User: The target is a DegV family protein from Bacillota: MASAVIITDTSSDLPEDIIKGLPVKVLSMPVALKDNPEKDISHLSIKEFYDLMQKGEIMPTTSQVNAARFIECFKECLEQGQTPIVIGLSSKLTKSFEAALVARNSMPDGDKIKIIDSKCASLGLGLVVLKAARMAAEGREADEIVRVVEPYAHHMEHIFTVDSLDHLKRGGRISAAQAFVGGLLNIKPILHFVDGAIHPLEKVRGRKNAVRRMLEIMEERAKDVENQVVGISHADDEEMALELAEAVRQRFNPREIVISWIGPVIGAHAGPGTLALFFQNA

The starting design is an 88-residue minibinder: MTLSEKMEEILEKLVELGAKTESEEGEFAFMMAAIYLKQFRMSGNVEGLEHAREYLRKLIEHIPEDLKEEYREKMEEILEELEEEARQ

Predicted complex (target, then binder):
């Protein structure tokens, strides 16, 4: 009986300590600095990354996991008698999903490789990976893991708000926009995922109201919360993430709460100040 | 002009347009257009570009009347170029 191993990517925002000892391989999605493409951001702490973004000193871009990297990974797994299950960033948000399919199709034993379109991002993806990895660690077979985890992924709510226009203006891109930003009505979008892509849900005034509405949306949509793992990820607003986690604990008492930073892949696009809440709606 | 350069151009124009909005509806449309353009940049998926176009059109409805036609023409031209590149 071949053991399962979960293949994901750095957009999953999983804390390293929570997956320690679990059968997970995390593939790097490249992050480059557009204004200095030779500079490697791997030496930056996540806090330093966001500090530089907010100051307008870096302009990060991202790219996909390519097929060659997946082929290498699949070969390693299969040579060790492991069955790879790919659970990565939503196919609506990356070409990595297509690259995994191409890699599988190029291999003579590719029919052993499972690939799920998670339709998730950030810690929503991370919770899917965590569930799959825990099942694999228990010795569950790959086909069973896929049957359980694919619906789990597709019932993962992503409720989030983005806080800053600053990264759109960084580097002096617009001089007149300071008046625009300084005069903002403090409108915050509340966003969710539909079929793996970002969709607007509401607009509210002020960050605290956005967080309150996120909790109310969770109350409206969440199912069986006492028995689930709830996720919270943030882009450099740990204080608010901890407040949200405490409110979730008091109001819903979930089995577990996972809190993570939004890493550089998702953070390059979502921006500093993003706060996200992840839970099951079925 | 490369895809990366075209993305910079449309983001610059988006910011110019956002600075001219006169309403909350325009501000929200600006935010959503920016989100969808970044999603397109991340994914290469033309569906995100279609959403960005929808919100750009909404944003243009909330700028001064005498500027609408100019920006409508400029934004649609760039969007068409991005869409062509993405489908290749």
């Amino acid at each position: 009986m071949a053991s399962a191993v979960i293949i994901t990517d750095t957009s999953s925002d999983l804390p390293e300590d929570i997956i320690k000892g679990l059968p997970v391989k995390v593939l790097s999605m490249p992050v480059a600095l557009k204004d200095n493409p030779e500079k490697d951001i791997s030496h930056l702490s996540i806090k330093e990354f966001y500090d530089l973004m907010q100051k307008g000193e870096i302009m990060p871009t991202t790219s996909q996991v390519n097929a060659a990297r997946f082929i290498e990974c699949f070969k390693e797994c299969l040579e060790q008698g492991q069955t790879p299950i790919v659970i990565g960033l939503s196919s609506k948000l990356t070409k990595s999903f297509e690259a995994a399919l191409v890699a599988r199709n190029s291999m003579p034993d590719g029919d052993k490789i499972k690939i799920i379109d998670s339709k998730c991002a950030s810690l929503g993806l991370g919770l899917v990976v965590l569930k799959a990895a825990r099942m694999a660690a228990e010795g569950r077979e790959a086909d069973e893991i896929v049957r359980v985890v694919e619906p789990y992924a597709h019932h993962m709510e992503h409720i989030f708000t983005v806080d800053s226009l600053d990264h759109l203006k960084r580097g002096g891109r617009i001089s007149a926009a300071q008046a625009f930003v300084g005069g903002l009505l403090n409108i915050k979008p509340i966003l969710h995922f539909v079929d793996g892509a970002i969709h607007p849900l509401e607009k509210v005034r002020g960050r605290k109201n956005a967080v309150r509405r996120m909790l109310e949306i969770m109350e409206e949509r969440a199912k069986d919360v006492e028995n689930q793992v709830v996720g919270i990820s943030h882009a450099d607003d740990e204080e608010m993430a901890l407040e949200l986690a405490e409110a979730v604990r008091q109001r819903f008492n979930p089995r577990e709460i996972v809190i993570s930073w939004i890493g550089p892949v998702i953070g390059a696009h979502a921006g500093p100040g993003t706060l996200a809440l992840f839970f099951q709606n079925a | 002009m490369t895809l990366s350069e075209k993305m910079e151009e449309i983001l610059e124009k988006l910011v110019e347009l956002g600075a001219k909005t006169e309403s909350e509806e325009g501000e929200f449309a600006f935010m959503m257009a920016a989100i969808y353009l970044k999603q397109f940049r991340m994914s290469g998926n033309v569906e995100g570009l279609e959403h960005a176009r929808e919100y750009l059109r909404k944003l243009i409805e909330h700028i001064p009347e005498d500027l609408k036609e100019e920006y409508r023409e400029k934004m649609e031209e760039i969007l068409e170029e991005l869409e062509e590149e993405a489908r290749q």

Where do they meet?

Expert: The binder's second helix lies across a largely hydrophobic target surface that includes L168, I187, P189, L191 and I198, while its first helix reaches the target's K34. Here K34 and all residues numbered above 88 belong to the target. The structures and binding outcomes are all predictions, with no measurements behind them.

User: With the starting design as the baseline, is E8Q/I35Y/S43T bad news for binding?

Expert: Yes, predicted binding suffers badly. In the baseline, E8 forms salt bridges with target K34 and R173, I35 sits against V162, L191 and I198, and S43 touches L93. The variant cannot be placed reliably, so its contacts are unknown and no single mutation can be blamed.

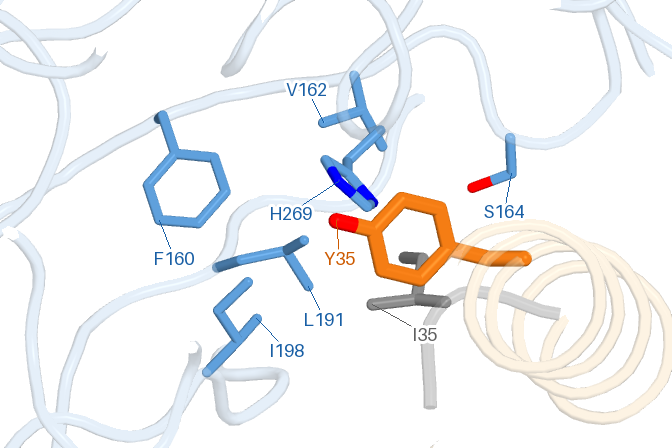
I35Y is shown with the old side chain gray, the new one orange, and target residues including V162, L191 and I198 blue. Throughout, dashed lines are the polar contacts of just the one model drawn; the text counts only contacts that most of the models share.

User: Does E27Q make this binder stickier?

Expert: Yes, it is predicted to be stickier. On helix 2, E27 touches target L184, whereas Q27 reaches F180, L184 and L185. A neutral amide probably suits this greasy patch better than a charged carboxylate. E27Q joins the baseline.

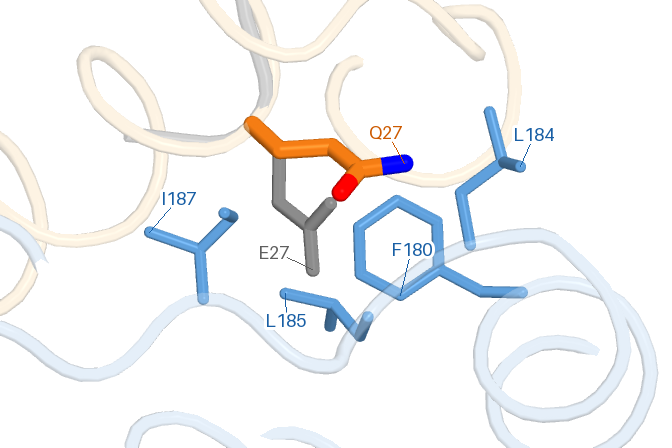
E27Q is shown beside target F180, L184 and L185.

User: What's the likely effect of E25D/S43G?

Expert: A predicted gain, and both carry forward. D25 keeps the salt bridge to target K203. Where S43 rests on L93, G43 only grazes the stretch from K92 to K95, and binder Y36 shifts from I198 to H199 and P200. Losing a side chain may let helix 2 settle differently, though either mutation could be responsible.

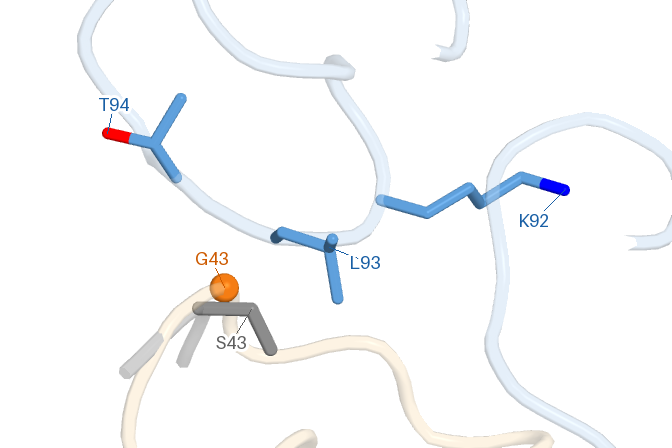
S43G is shown facing target K92, L93 and T94.

User: Would H51R bind less well than the baseline?

Expert: Yes, it is expected to bind less well. H51, on helix 3, leans against target H199, which arginine scarcely reaches. The compact ring may fit there better than a long, charged chain. Binder Y36 also loses its packing against H199.

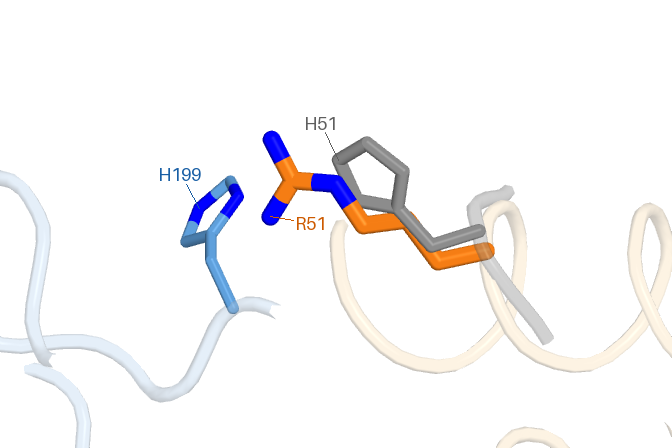
H51R is shown next to target H199.

User: Is E8D bad news?

Expert: No, the prediction is neutral, so the baseline stays. E8 now only rests against target K34, and the shorter D8 makes a salt bridge with it. Exposed charge pairs often yield little, since water competes for both partners.

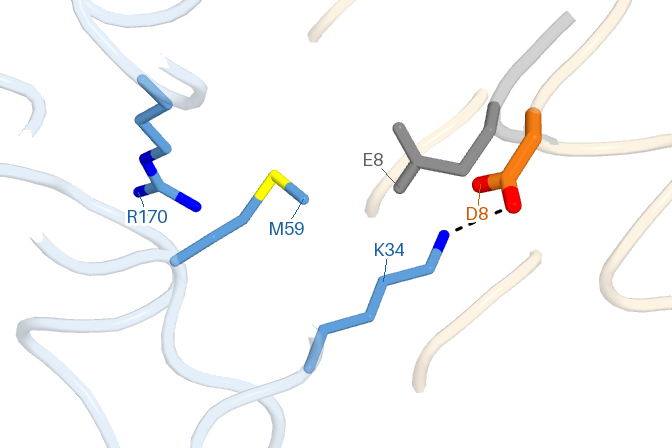
E8D is shown with target K34, M59 and R170.

User: Does K20Y/F30W make it stickier?

Expert: No, it is modelled as less sticky. Position 20, on helix 1, has no lasting target contact with either side chain, and both F30 and W30 lie against L168. These contacts don't explain the loss.

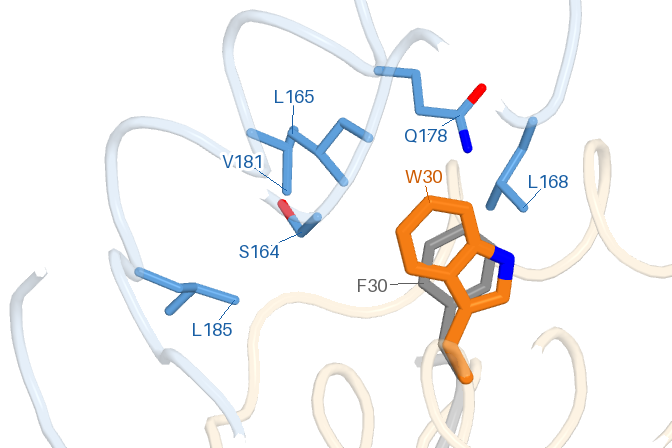
F30W is shown near target L165, L168 and V181.

User: What's the likely effect of F30W alone?

Expert: No real change in predicted binding, so it isn't kept. The larger ring trades target L168 for L165 and K169, while binder M31 loses S164 and I187. The previous round's loss therefore seems to involve K20Y, alone or in that pairing.

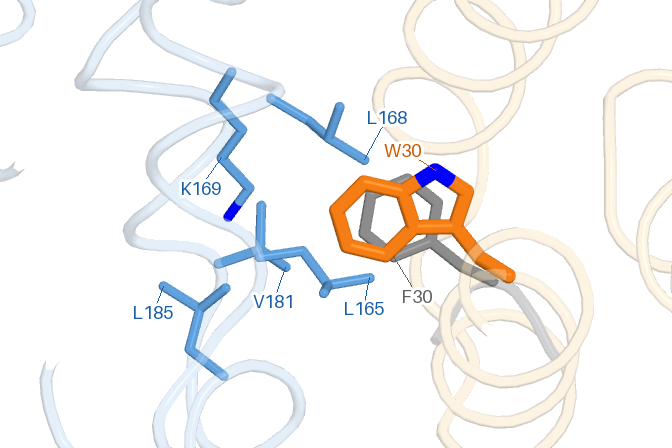
F30W is shown with target L165, L168 and K169.

User: Would V15F bind less well?

Expert: No, it is predicted to bind about as well, and V15 stays. This helix 1 valine touches target L168, while phenylalanine finds no stable partner, suggesting that the contact contributes little.

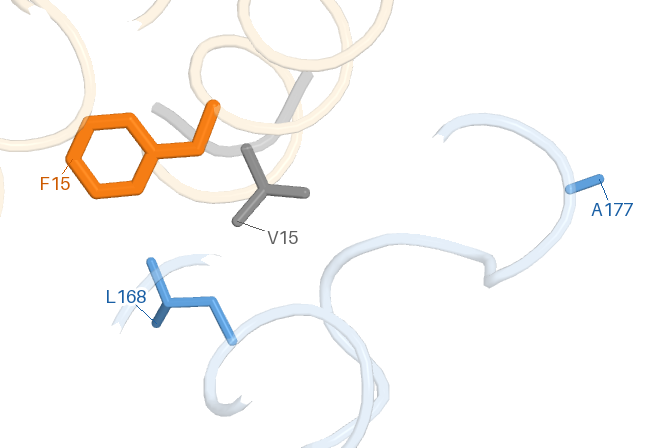
V15F is shown near target L168 and A177.

User: Real talk, is F28E/I35V/R41A bad news?

Expert: Yes, computed binding drops sharply, and no dependable bound arrangement emerges. In the baseline, F28 covers target P189 and K203, I35 meets L191, and R41 has no consistent partner. Putting a charge in place of the ring and trimming the isoleucine plausibly erode hydrophobic packing, but the three effects can't be separated.

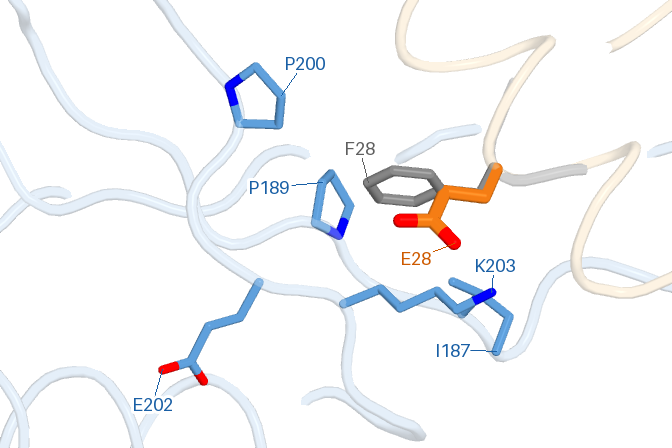
F28E, overlaid on the earlier design's pose, is shown with target I187, P189 and K203.

User: Does I35T make it stickier?

Expert: No, less sticky, by prediction. Contact moves from target L191 with isoleucine to I198 with threonine. A smaller side chain bearing a hydroxyl is probably a poorer match for this nonpolar centre of the site.

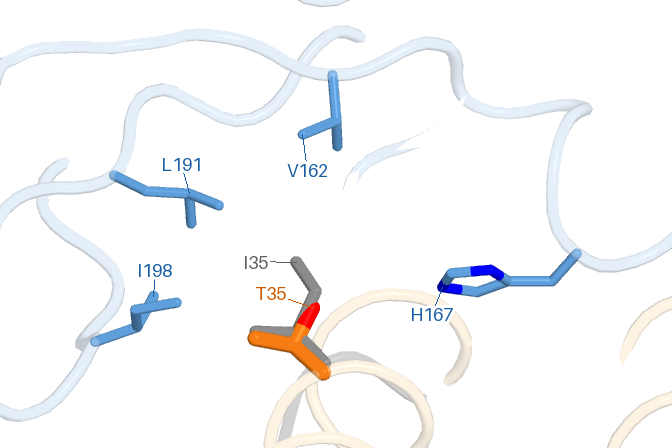
I35T is shown among target V162, L191 and I198.

User: What should I expect from D25Q/K38T/Q39Y?

Expert: A large predicted loss. Q25 gives up the salt bridge to target K203. T38 loses lysine's hydrogen bond to H167, though it gains a backbone one to H269. Y39 touches I198 and H269 but lacks glutamine's hydrogen bond to the I198 backbone. Any of these lost polar links could matter.

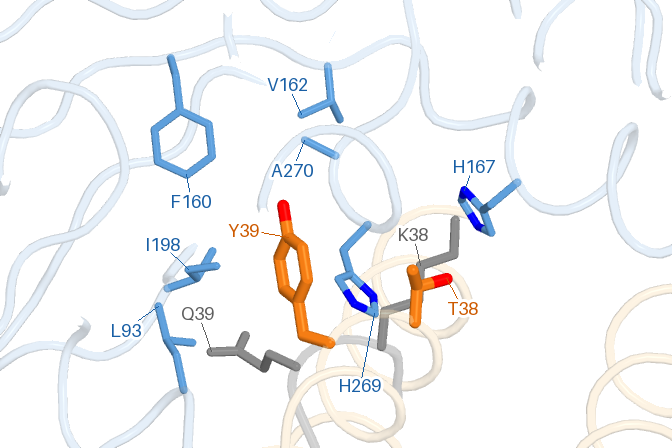
Q39Y and K38T are shown with target H167, I198 and H269.

User: Would G43T bind less well than the baseline?

Expert: Yes, far less well in the prediction. Glycine just skims the target loop around L93, whereas threonine presses on L93 itself. Binder Y36 loses its hydrogen bond to H199 and F30 leaves L168, so the added bulk may nudge the whole helix.

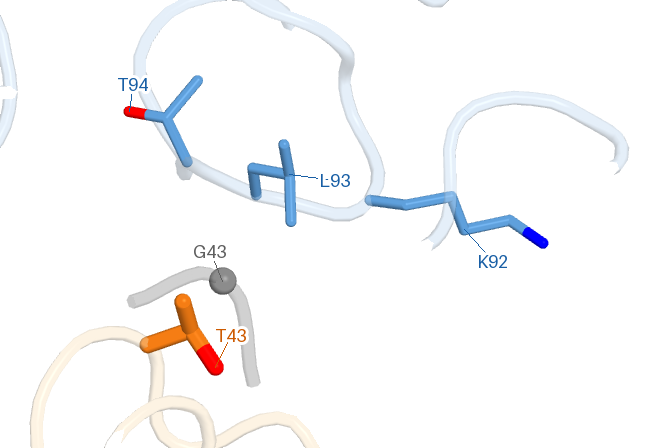
G43T is shown beside target K92, L93 and T94.

User: Is Y36S bad news for binding?

Expert: Yes, modelled binding suffers greatly. Y36 hydrogen-bonds to target H199 and lays its ring against H199 and P200. Serine holds none of these contacts, presumably because it has no ring and its hydroxyl falls short.

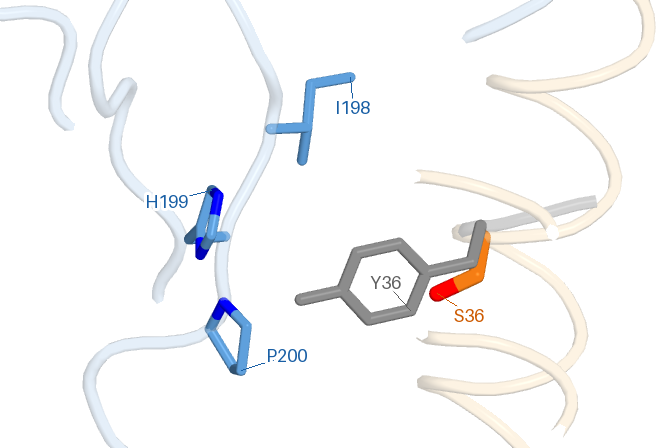
Y36S is shown with target I198, H199 and P200.

User: Does E8K/F30M/Y36D make it stickier?

Expert: No, it is predicted to be far less sticky. K8 loses contact with the like-charged target K34, M30 keeps L168 and adds F180, and D36 leaves H199 and P200, only brushing I198. Given the previous round, losing the tyrosine may be enough, though it isn't isolated here.

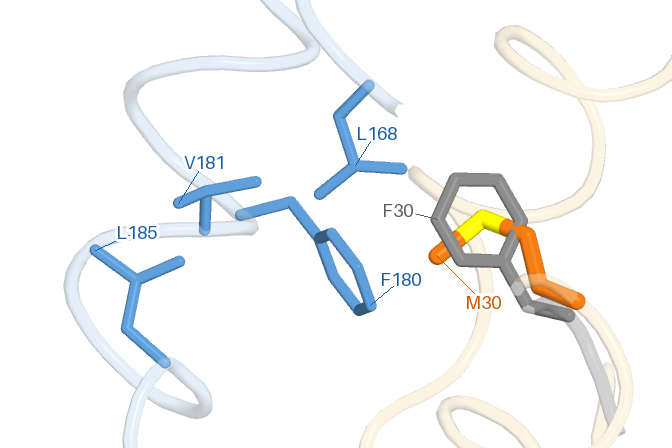
F30M is shown near target L168 and F180.

User: What's the likely effect of E8D/L11V/K20L?

Expert: A steep fall in computed binding. D8 again pairs with target K34, and positions 11 and 20 have no steady partner before or after, so these contacts offer no explanation. Since E8D alone is neutral, the other mutations or the combination may disturb helix 1.

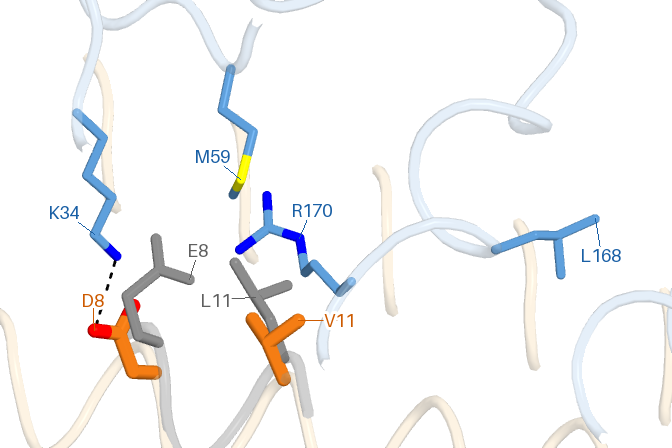
E8D and L11V are shown with target K34, L168 and R170.

User: Would E24D/K38L bind less well?

Expert: No, about as well by prediction, so the baseline stands. D24 preserves both the contact with target I187 and the salt bridge to R205. L38 exchanges lysine's hydrogen bond to H167 for hydrophobic contact with L168, perhaps an even trade.

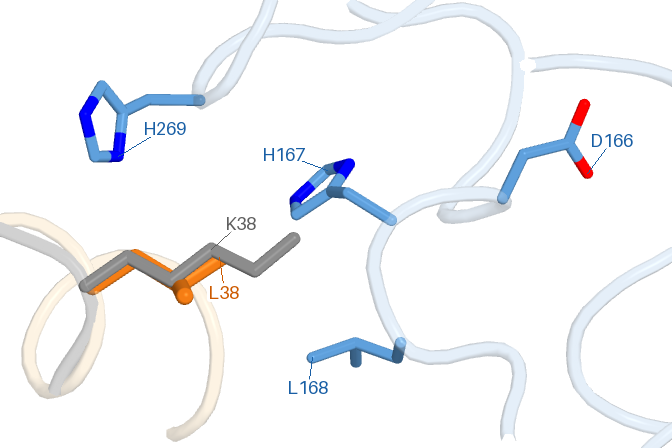
K38L is shown beside target H167 and L168.

User: Is E8D/K20Y/K38L bad news?

Expert: No, good news: predicted binding rises, and all three enter the baseline. Where E8 only touches target K34, D8 forms salt bridges with K34 and R170. Position 38 again moves from H167 to L168, and Y20, like K20, has no regular partner. Binder S4 and R41 gain hydrogen bonds to K34 and H269, respectively. Each mutation appears in earlier rounds without a gain, so the benefit seems to depend on the combination.

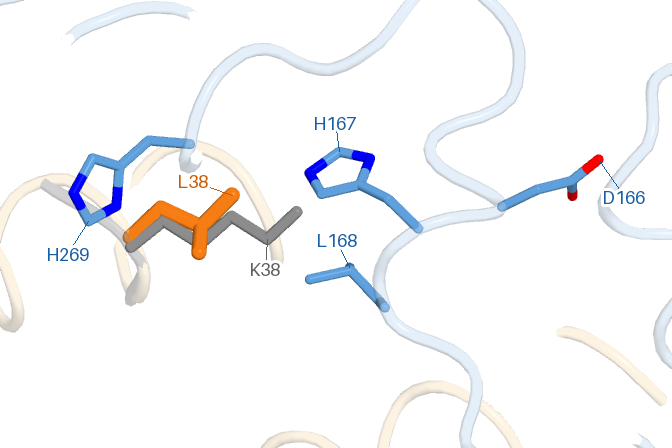
K38L is shown with target H167, L168 and H269.

User: Which design comes out best overall?

Expert: The one carrying E8D/K20Y/E25D/E27Q/K38L/S43G, predicted to bind far better than the start: MTLSEKMDEILEKLVELGAYTESEDGQFAFMMAAIYLLQFRMGGNVEGLEHAREYLRKLIEHIPEDLKEEYREKMEEILEELEEEARQ

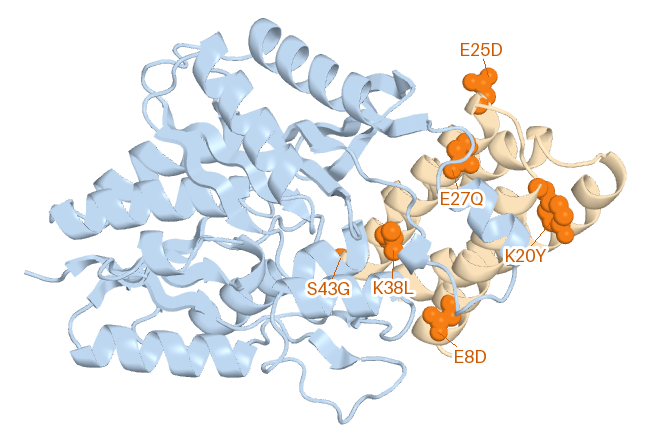
The whole final complex is shown with the target pale blue, the binder pale orange, and side chains that differ from the start as orange spheres.

User: So what does this target want from a binder?

Expert: The predictions favor a helix with a hydrophobic face, here F28, M31, M32 and I35, over target P189, L191, I198 and P200. Single mutations give the clearest support for tyrosine at 36 against H199, isoleucine over threonine at 35, neutral glutamine at 27 beside L185, and minimal bulk at 43 beside L93.

Around that core, the favored design sets acidic residues at 8, 24 and 25 against target K34, R170, R205 and K203, keeps Q39 bonded to the I198 backbone, and rests L38 on L168, though that evidence comes from combined mutations. Positions 15 and 30 tolerate larger aromatics without benefit. The predictions argue against shrinking 36, making 35 polar, crowding 43, or putting arginine at 51.